The starting design is a helical minibinder of 69 residues that lays its first helix against a helix and neighbouring strands of its target, the UPF0102 protein BURKHO8Y_240212 from Burkholderiales. All structures and binding outcomes here come from prediction, and none has been measured.

Target sequence: MSKSLGDAFEAHALHYLERQRMRLVARNVRCRGGEIDLVMMDERGALVFVEVRARKGRGFADAATSIGVTKRERLVRAAQHYLATWRGALPACRFDVIAFDAGRIRWLPDAFRADES

Starting design: MSRAERAQMLLFKIYLRISYDPKLKKSAKAVSKAIKTIAKNPSSYKSVLKKLAKKLKGKNAKAIRKFLQ

This is the structural model for those sequences.
């Protein structure tokens, strides 16, 4: 995916989540071995770590909803890095996916909790 | 990566699984406390994890016990 096209998908995902009453906290959080596309805060004050995915078309064995083990580890590394200096009690957290499939947006809340390794 | 650092990674992984679920609020609080305790004193990770495994249930407790083996 080209950089400019990926940026457009991220911007679209951001606007979508803002319409869901979330607010942007950070973008493109990166660390050694990890990255998070968007960090949002929901109405409860929880942090929502967001992965933005665009369907590649042919060859997907699973819906854009599944996250491989290595990608989950990269997300955890980036979340840990982001929260390392958090003052006070850690906020409630979750991981969401925004998937673009044939021009349609699909929001998959709490995707990490799916309990598949 | 030190073993204390790997313990932190495990605990953050568990925290991301459970902290948004209000039914697991007590477990999430225990995990958060363990994360902070190890951050302040990394050499305590074994004792902290042993204590935490007794407070958790299911696969999260099993993951901690497996880490300690």
């Amino acid at each position: 995916m080209s950089k400019s096209l990926g940026d457009a998908f991220e911007a679209h995902a951001l606007h979508y989540l803002e319409r869901q009453r979330m607010r942007l906290v950070a973008r493109n959080v990166r660390c050694r071995g990890g990255e998070i596309d968007l960090v949002m805060m929901d109405e409860r004050g929880a942090l929502v770590f967001v992965e933005v995915r665009a369907r590649k078309g042919r060859g997907f064995a699973d819906a854009a909803t599944s996250i491989g083990v290595t990608k989950r580890e990269r997300l955890v590394r980036a979340a840990q890095h982001y929260l390392a200096t958090w003052r006070g009690a850690l906020p409630a957290c979750r991981f969401d996916v925004i998937a673009f499939d044939a021009g349609r947006i699909r929001w998959l809340p709490d995707a990490f909790r799916a309990d598949e390794s | 990566m030190s073993r204390a650092e790997r313990a932190q990674m495990l605990l953050f992984k568990i925290y991301l699984r459970i902290s948004y679920d209000p039914k697991l609020k007590k477990s999430a609080k225990a995990v958060s406390k363990a994360i902070k305790t190890i951050a302040k004193n990394p050499s305590s990770y074994k004792s902290v994890l042993k204590k935490l495994a007794k407070k958790l249930k299911g696969k999260n407790a099993k993951a901690i016990r497996k880490f300690l083996q």

Along that first helix, Met9 rests on the target's Glu73, Val76 and Arg77, Phe12 on its Gln80 and Leu83, Lys13 on its Val76 and Phe112, and Leu16 on its Phe49 and Phe112. Binder Tyr15 hydrogen-bonds to the target backbone at Leu90 and Pro91. In the binder loop that follows, Ser19 bonds to the backbone of target Cys93, Tyr20 reaches target Arg94, and Asp21 forms a salt bridge with target Arg113. Lys36, in the binder's second helix, bonds to the backbone of target Gly88. Each candidate is an edited copy of the best binder so far, the parent sequence.

The first candidate changes leucine 16 to phenylalanine and tyrosine 20 to glutamine. The leucine lies against target Phe49 and Phe112, while the tyrosine hydrogen-bonds to target Asp42 and Arg94. The pair ranks worse. The model finds no reliable placement for this binder, and either edit could be responsible.

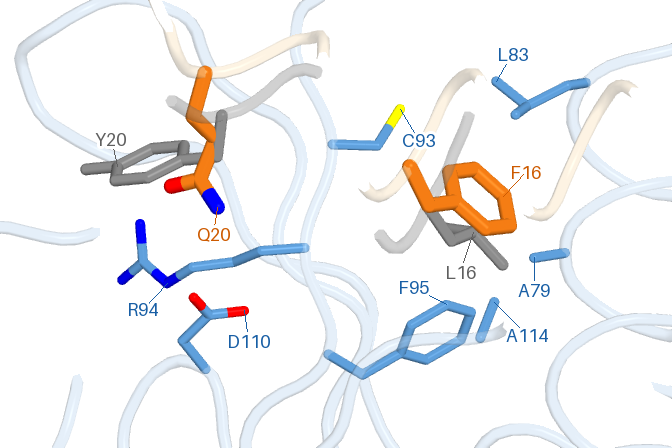
Leucine 16 to phenylalanine and tyrosine 20 to glutamine, with old side chains gray, new ones orange, and target residues including Leu83, Arg94 and Phe95 blue. In every panel, a dashed line is a polar contact in that particular model; the text follows the consensus of the predictions, so the two can differ.

Next is tyrosine 20 to phenylalanine alone, at a residue that also leans on target Arg44, Ala46 and Arg94. This is predicted to be very harmful, and no dependable complex emerges. Since only a hydroxyl is removed, its hydrogen bonding probably helps anchor the loop.

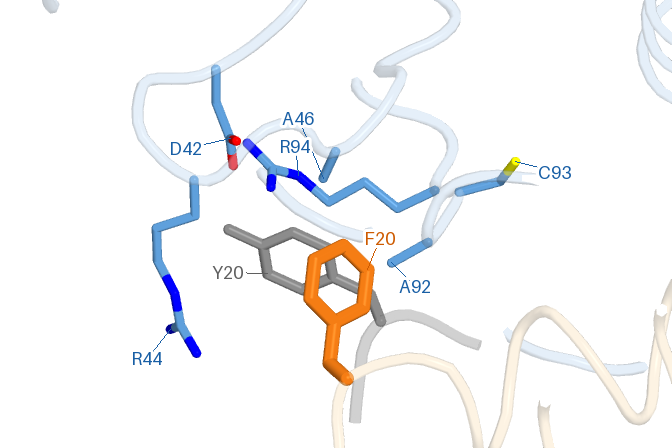
Tyrosine 20 to phenylalanine, beside target Asp42, Arg44 and Arg94.

Lysine 59 to serine alters a position in the fourth helix with no lasting contact with the target. The candidate ranks better and becomes the parent sequence. The serine makes no steady contact either, but the binder shifts: Met9 gains a backbone hydrogen bond to target Gln80, and Phe12 reaches target Ala84 and Leu90. Some contacts go, including that of Leu16 with target Phe112. Nothing at position 59 itself explains the gain.

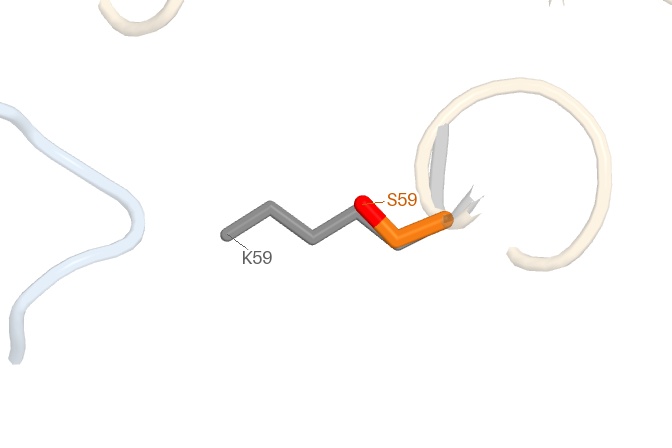
Lysine 59 to serine, with the old binder overlaid on the new pose and no target residue near enough to draw.

Leucine 16 to methionine, arginine 17 to leucine and serine 19 to aspartate come together. Leu16 now sits among the target's Phe49, Ala79, Gln80, Leu83, Cys93 and Phe95, Arg17 grazes its residues 113 to 115, and Ser19 bonds to its Cys93 backbone. By the model, binding is far less likely. With no trustworthy pose, the cause is uncertain, though a poorer fit in the hydrophobic pocket or a charge beside the target backbone is plausible.

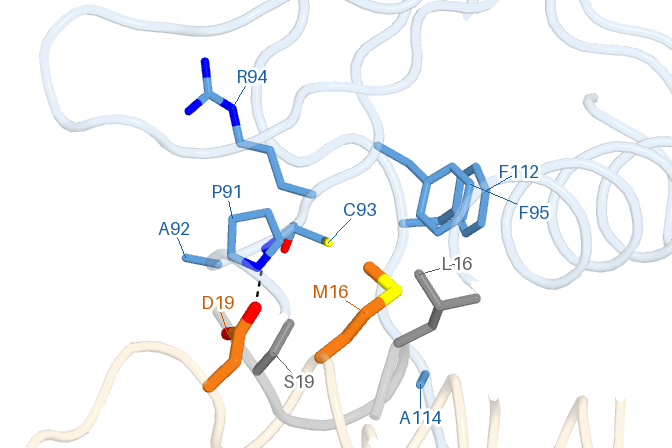
Leucine 16 to methionine and serine 19 to aspartate, near target Ala92, Cys93 and Phe95.

Another candidate takes phenylalanine 12 to tryptophan, lysine 13 to arginine and leucine 16 to valine. Phe12 covers the target's Gln80, Leu83, Ala84 and Leu90, Lys13 touches its Gln80, and Leu16 occupies the pocket. The combination is predicted to weaken binding. Trp12 loses target Ala84, Arg13 moves to target Val76, and Val16 keeps only target Cys93 and Phe95. Valine may be too short for the pocket, although its effect is not isolated.

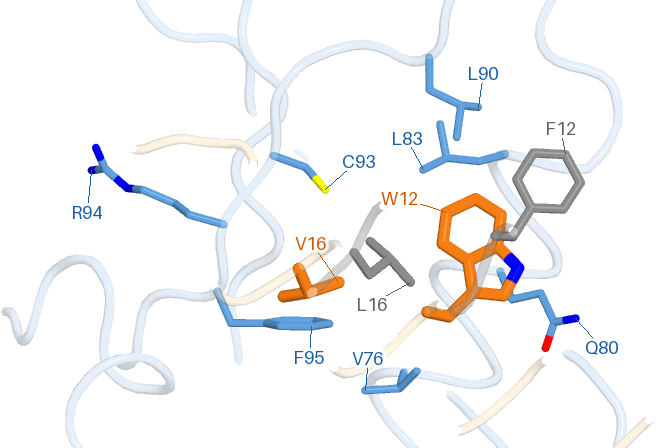
Leucine 16 to valine and phenylalanine 12 to tryptophan, with target Gln80, Leu83, Cys93 and Phe95.

Lysine 13 to leucine, arginine 17 to glutamine and tyrosine 20 to valine replace, respectively, a contact with target Gln80, a glancing approach to the target loop around Ala114, and a hydrogen bond to target Arg94. The result ranks far worse. In a shifted pose, Leu13 and Gln17 engage target Phe112, while Val20 touches target Arg94 without bonding to it. That fits a need for the tyrosine hydroxyl, but the other edits may contribute.

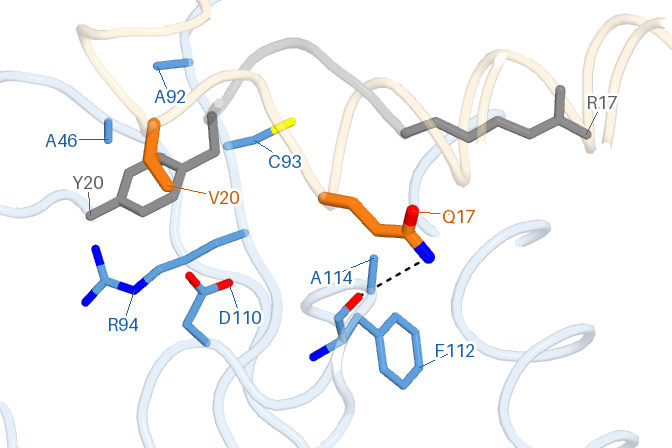
Tyrosine 20 to valine and arginine 17 to glutamine, with target Arg94, Phe112 and Ala114.

Serine 19 to asparagine changes the loop residue bonded to the backbone of target Cys93. It is predicted to be harmless, with no clear gain, so the parent sequence stays. Asn19 keeps the bond and touches target Ala92, suggesting that either small polar side chain can do this job.

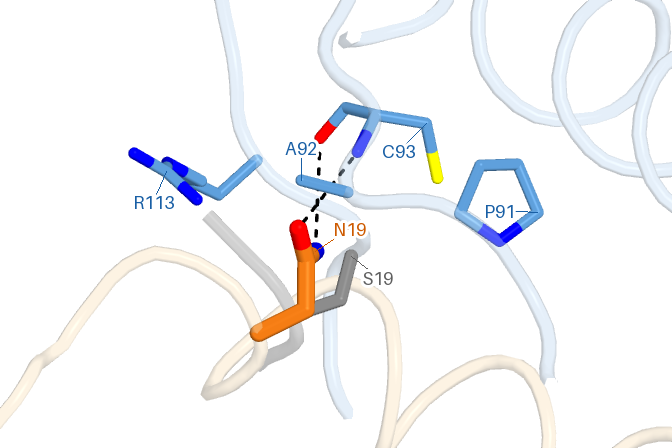
Serine 19 to asparagine, next to target Pro91, Ala92 and Cys93.

Methionine 9 to glutamine is paired with serine 19 to leucine. Met9 touches target His81 and bonds through its backbone to target Gln80, while Ser19 holds the target's Cys93 backbone. The model makes this candidate much less likely to bind and cannot settle on a placement. Leucine has no side-chain hydrogen bond to offer, which may matter, as may the added polarity at position 9.

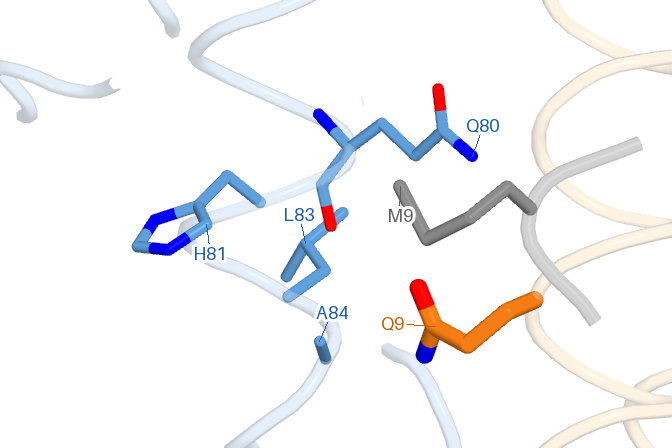
Methionine 9 to glutamine, near target Gln80, His81 and Ala84.

Phenylalanine 12 to lysine and lysine 13 to asparagine alter neighbours that both touch target Gln80, with the ring also covering target Leu83, Ala84 and Leu90. Predicted binding weakens sharply. Asn13 still meets target Gln80, but Lys12 retains only target Leu83 and Ala84. A charge probably suits this nonpolar patch poorly, and shortening residue 13 could add to the cost.

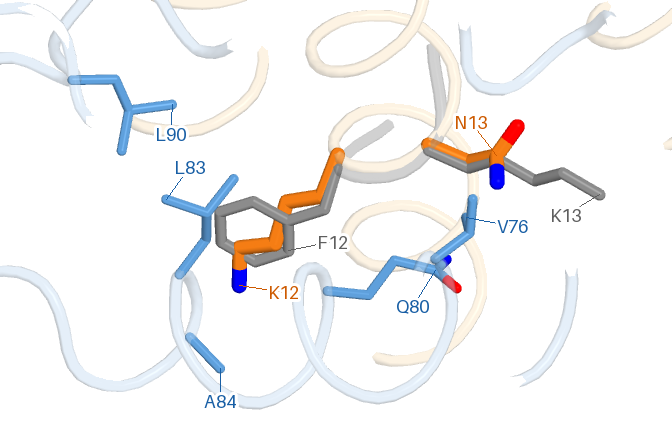
Phenylalanine 12 to lysine and lysine 13 to asparagine, facing target Gln80, Leu83 and Ala84.

The next candidate combines methionine 9 to leucine, serine 19 to asparagine and serine 59 to alanine. Met9 contacts the target's Gln80 and His81, Ser19 bonds to its Cys93, and Ser59 has no steady partner there. Together the edits are predicted to be helpful, and all three enter the parent sequence. Leu9 keeps the backbone bond and lies against both target Gln80 and His81, while Asn19 both bonds to and rests on target Cys93. Snugger packing may be the reason, but no single edit can be credited.

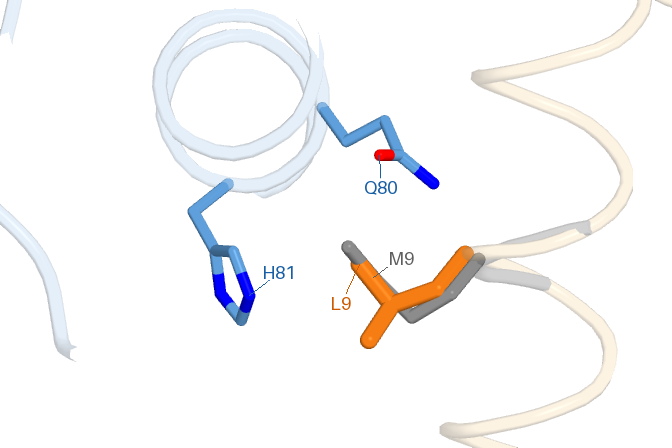
Methionine 9 to leucine, against target Gln80 and His81.

Lysine 13 to serine changes a side chain lying on target Gln80. This candidate ranks far worse, and its docking is unresolved. The lysine appears to matter more than its modest contact suggests, perhaps through its length or its charge near the target's acidic tail.

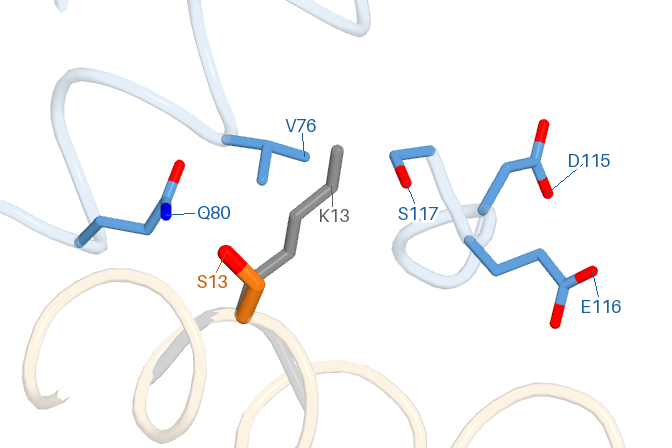
Lysine 13 to serine, overlaid on the earlier design's pose, with target Val76, Gln80, Asp115 and Glu116.

Tyrosine 20 to phenylalanine now comes with asparagine 60 to lysine. Tyr20 bonds to target Arg94 and also touches target Ala92, Asp110 and Arg113, whereas Asn60, in the fourth helix, makes no regular contact. The pair is predicted to be strongly harmful. Phe20 still lies on target Arg94, but the hydrogen bond is gone, the binder shifts, and Leu9 loses its bond to target Gln80. Alongside the earlier single edit, this again points to the hydroxyl.

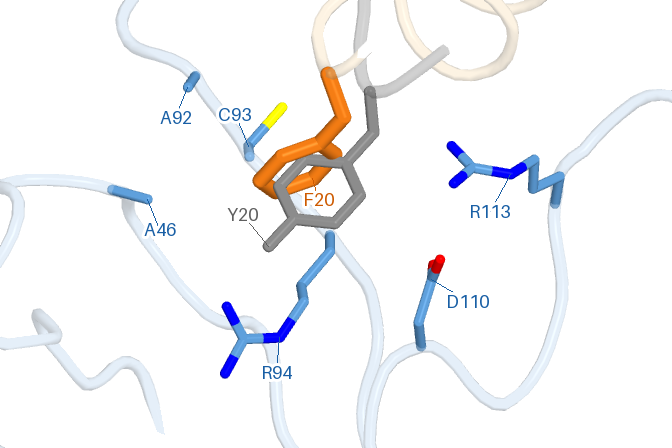
Tyrosine 20 to phenylalanine, among target Ala46, Ala92, Arg94 and Asp110.

Arginine 17 to glutamate reverses the charge of a residue that now touches target Ala114 and Asp115 and bonds to the latter's backbone. Binding becomes far less likely, by the model. Glu17 makes a backbone hydrogen bond to target Arg113 but sits close to target Glu116, and in the altered pose Leu9 leaves target Gln80 and His81. Repulsion from the acidic tail is the likely cause.

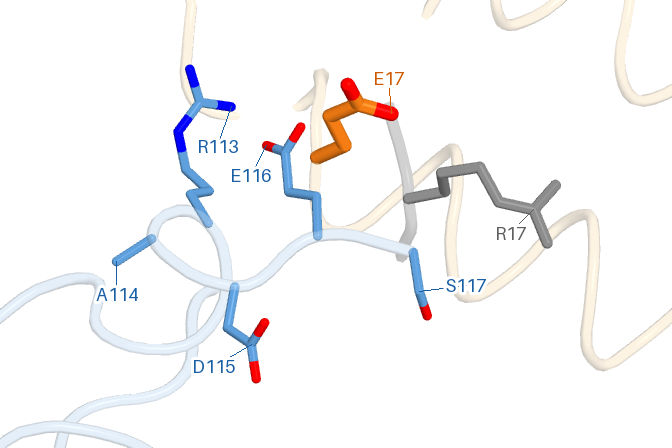
Arginine 17 to glutamate, beside target Arg113, Asp115 and Glu116.

Phenylalanine 12 to isoleucine accompanies lysine 36 to glutamate. The ring spans target Gln80, Leu83, Ala84 and Leu90, and the lysine only brushes target Ala89. These edits are predicted to strengthen binding, and both are carried forward. Ile12 keeps the ring's contacts except target Leu90, while Glu36 settles against target Ala89 and hydrogen-bonds to its backbone. The gain could come from that new hold, from the fit of isoleucine, or from both.

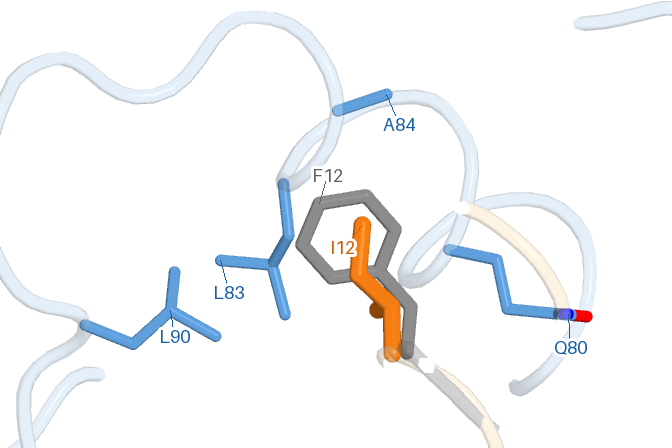
Phenylalanine 12 to isoleucine, with target Gln80, Leu83, Ala84 and Leu90.

Lysine 13 to threonine replaces a side chain that now stretches across target Val76 and Gln80. It ranks far worse. Thr13 gains a hydrogen bond to target Gln80 but lacks the lysine's packing, and Leu9 and Leu16 lose contact with target His81 and Gln80, respectively. As with serine, a short polar group seems a poor substitute for lysine.

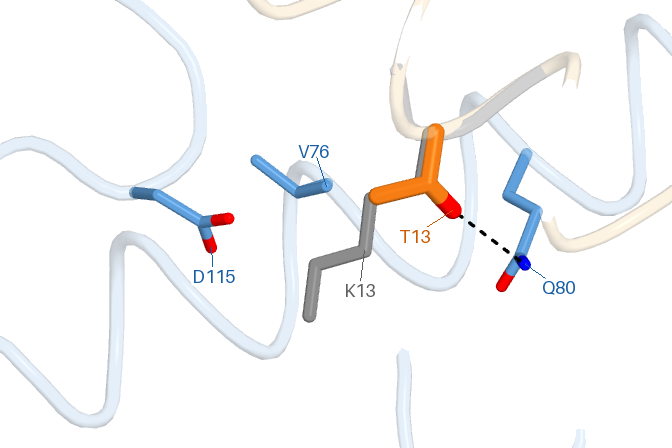
Lysine 13 to threonine, near target Val76, Gln80 and Asp115.

Methionine 1 to glutamine and isoleucine 12 to valine involve a terminal residue that skims target His81 and a helical one seated on target Gln80, Leu83 and Ala84. The prediction is that they are harmful. Gln1 has no stable contact and Val12 no longer reaches target Ala84, although Lys13 gains a salt bridge to target Asp115. Reduced nonpolar coverage at position 12 is a reasonable but unisolated explanation.

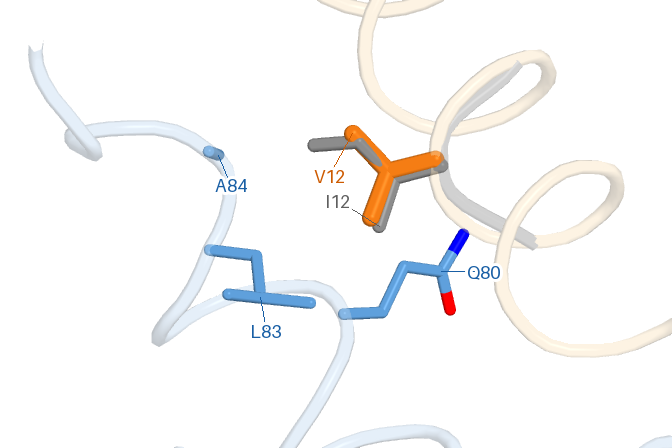
Isoleucine 12 to valine, facing target Gln80, Leu83 and Ala84.

Glutamine 8 to leucine, arginine 17 to glutamine and asparagine 19 to serine are tried together. Gln8 just reaches the target's Ala84, Arg17 rests on its Ala114, and Asn19 bonds to its Cys93. The candidate ranks about the same, leaving the parent sequence unchanged. Leu8 lies on target Ala84, Gln17 on target Ala114 and Asp115, and Ser19 preserves the backbone bond. In this company, position 17 apparently manages without a positive charge.

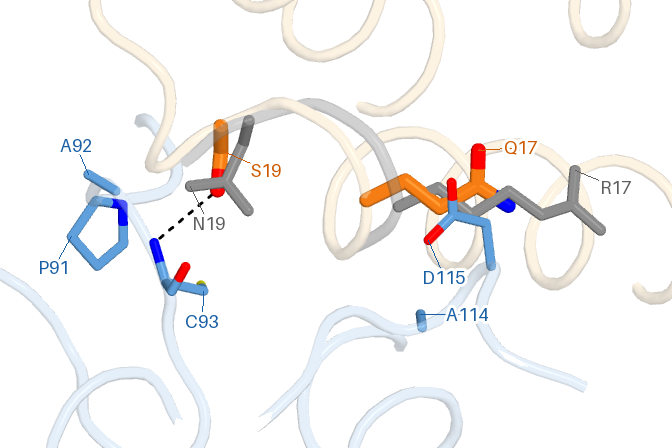
Arginine 17 to glutamine and asparagine 19 to serine, with target Cys93, Ala114 and Asp115.

Arginine 17 to alanine and asparagine 19 to leucine change the same partners of target Ala114 and Cys93. The pair is predicted to weaken binding greatly, and no convincing pose results. Losing the hydrogen bond at position 19 would fit the earlier leucine candidate, though trimming residue 17 may also count.

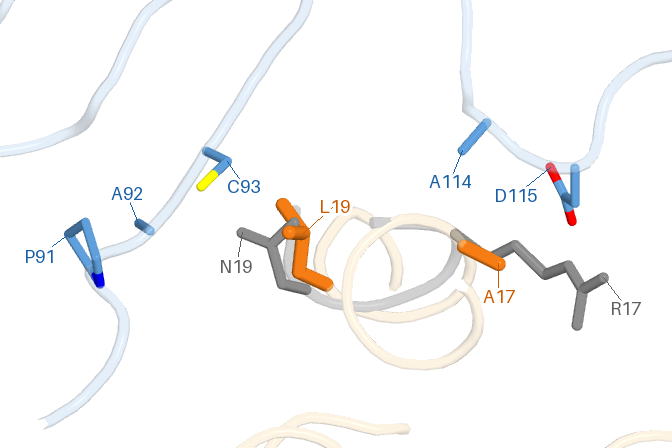
Asparagine 19 to leucine and arginine 17 to alanine, near target Ala92, Cys93 and Ala114.

The best design overall is the one that introduces phenylalanine 12 to isoleucine and lysine 36 to glutamate. It also carries methionine 9 to leucine, serine 19 to asparagine and, by way of serine, lysine 59 to alanine. It ranks far better than the start, and its interface is predicted with confidence.

Final design: MSRAERAQLLLIKIYLRINYDPKLKKSAKAVSKAIETIAKNPSSYKSVLKKLAKKLKGANAKAIRKFLQ

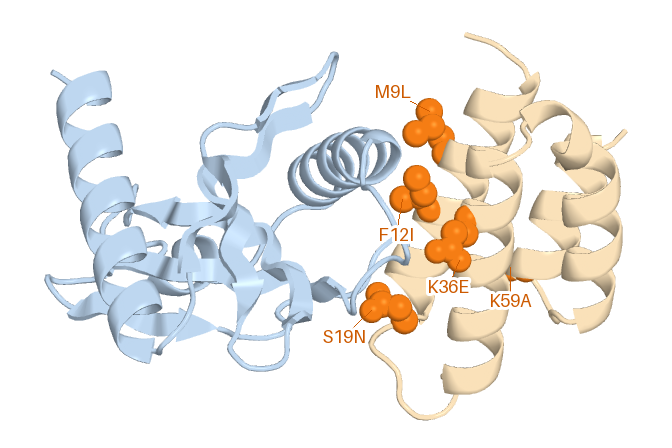
The whole final complex, with the target pale blue, the binder pale orange, and side chains that differ from the start as orange spheres.

Against this target, the predictions favor a binder helix with a nonpolar face: Leu9 on the target's Gln80 and His81, Ile12 on its Gln80, Leu83 and Ala84, and Leu16 in the pocket lined by its Ala79, Leu83, Cys93 and Phe95. Phenylalanine also serves at 12. Candidates with tryptophan, valine or lysine there, or with any tested replacement of Leu16, rank lower, though always alongside other edits.

Around that face, the predictions favor specific hydrogen bonds. Binder Tyr20 bonds to target Arg94, and serine or asparagine at 19 to the target's Cys93 backbone. Binder Glu36 and the never-edited Tyr15 hold the target backbone from Ala89 to Pro91. Lysine is preferred at binder position 13, and arginine suits 17, with glutamine tolerated in one combination. The clearest things to avoid, each shown by a single edit, are removing the Tyr20 hydroxyl, shortening Lys13 to a small polar residue, and placing glutamate at 17 beside the target's acidic tail. Leucine or aspartate at 19 also looks unfavorable, on the weaker evidence of combined edits.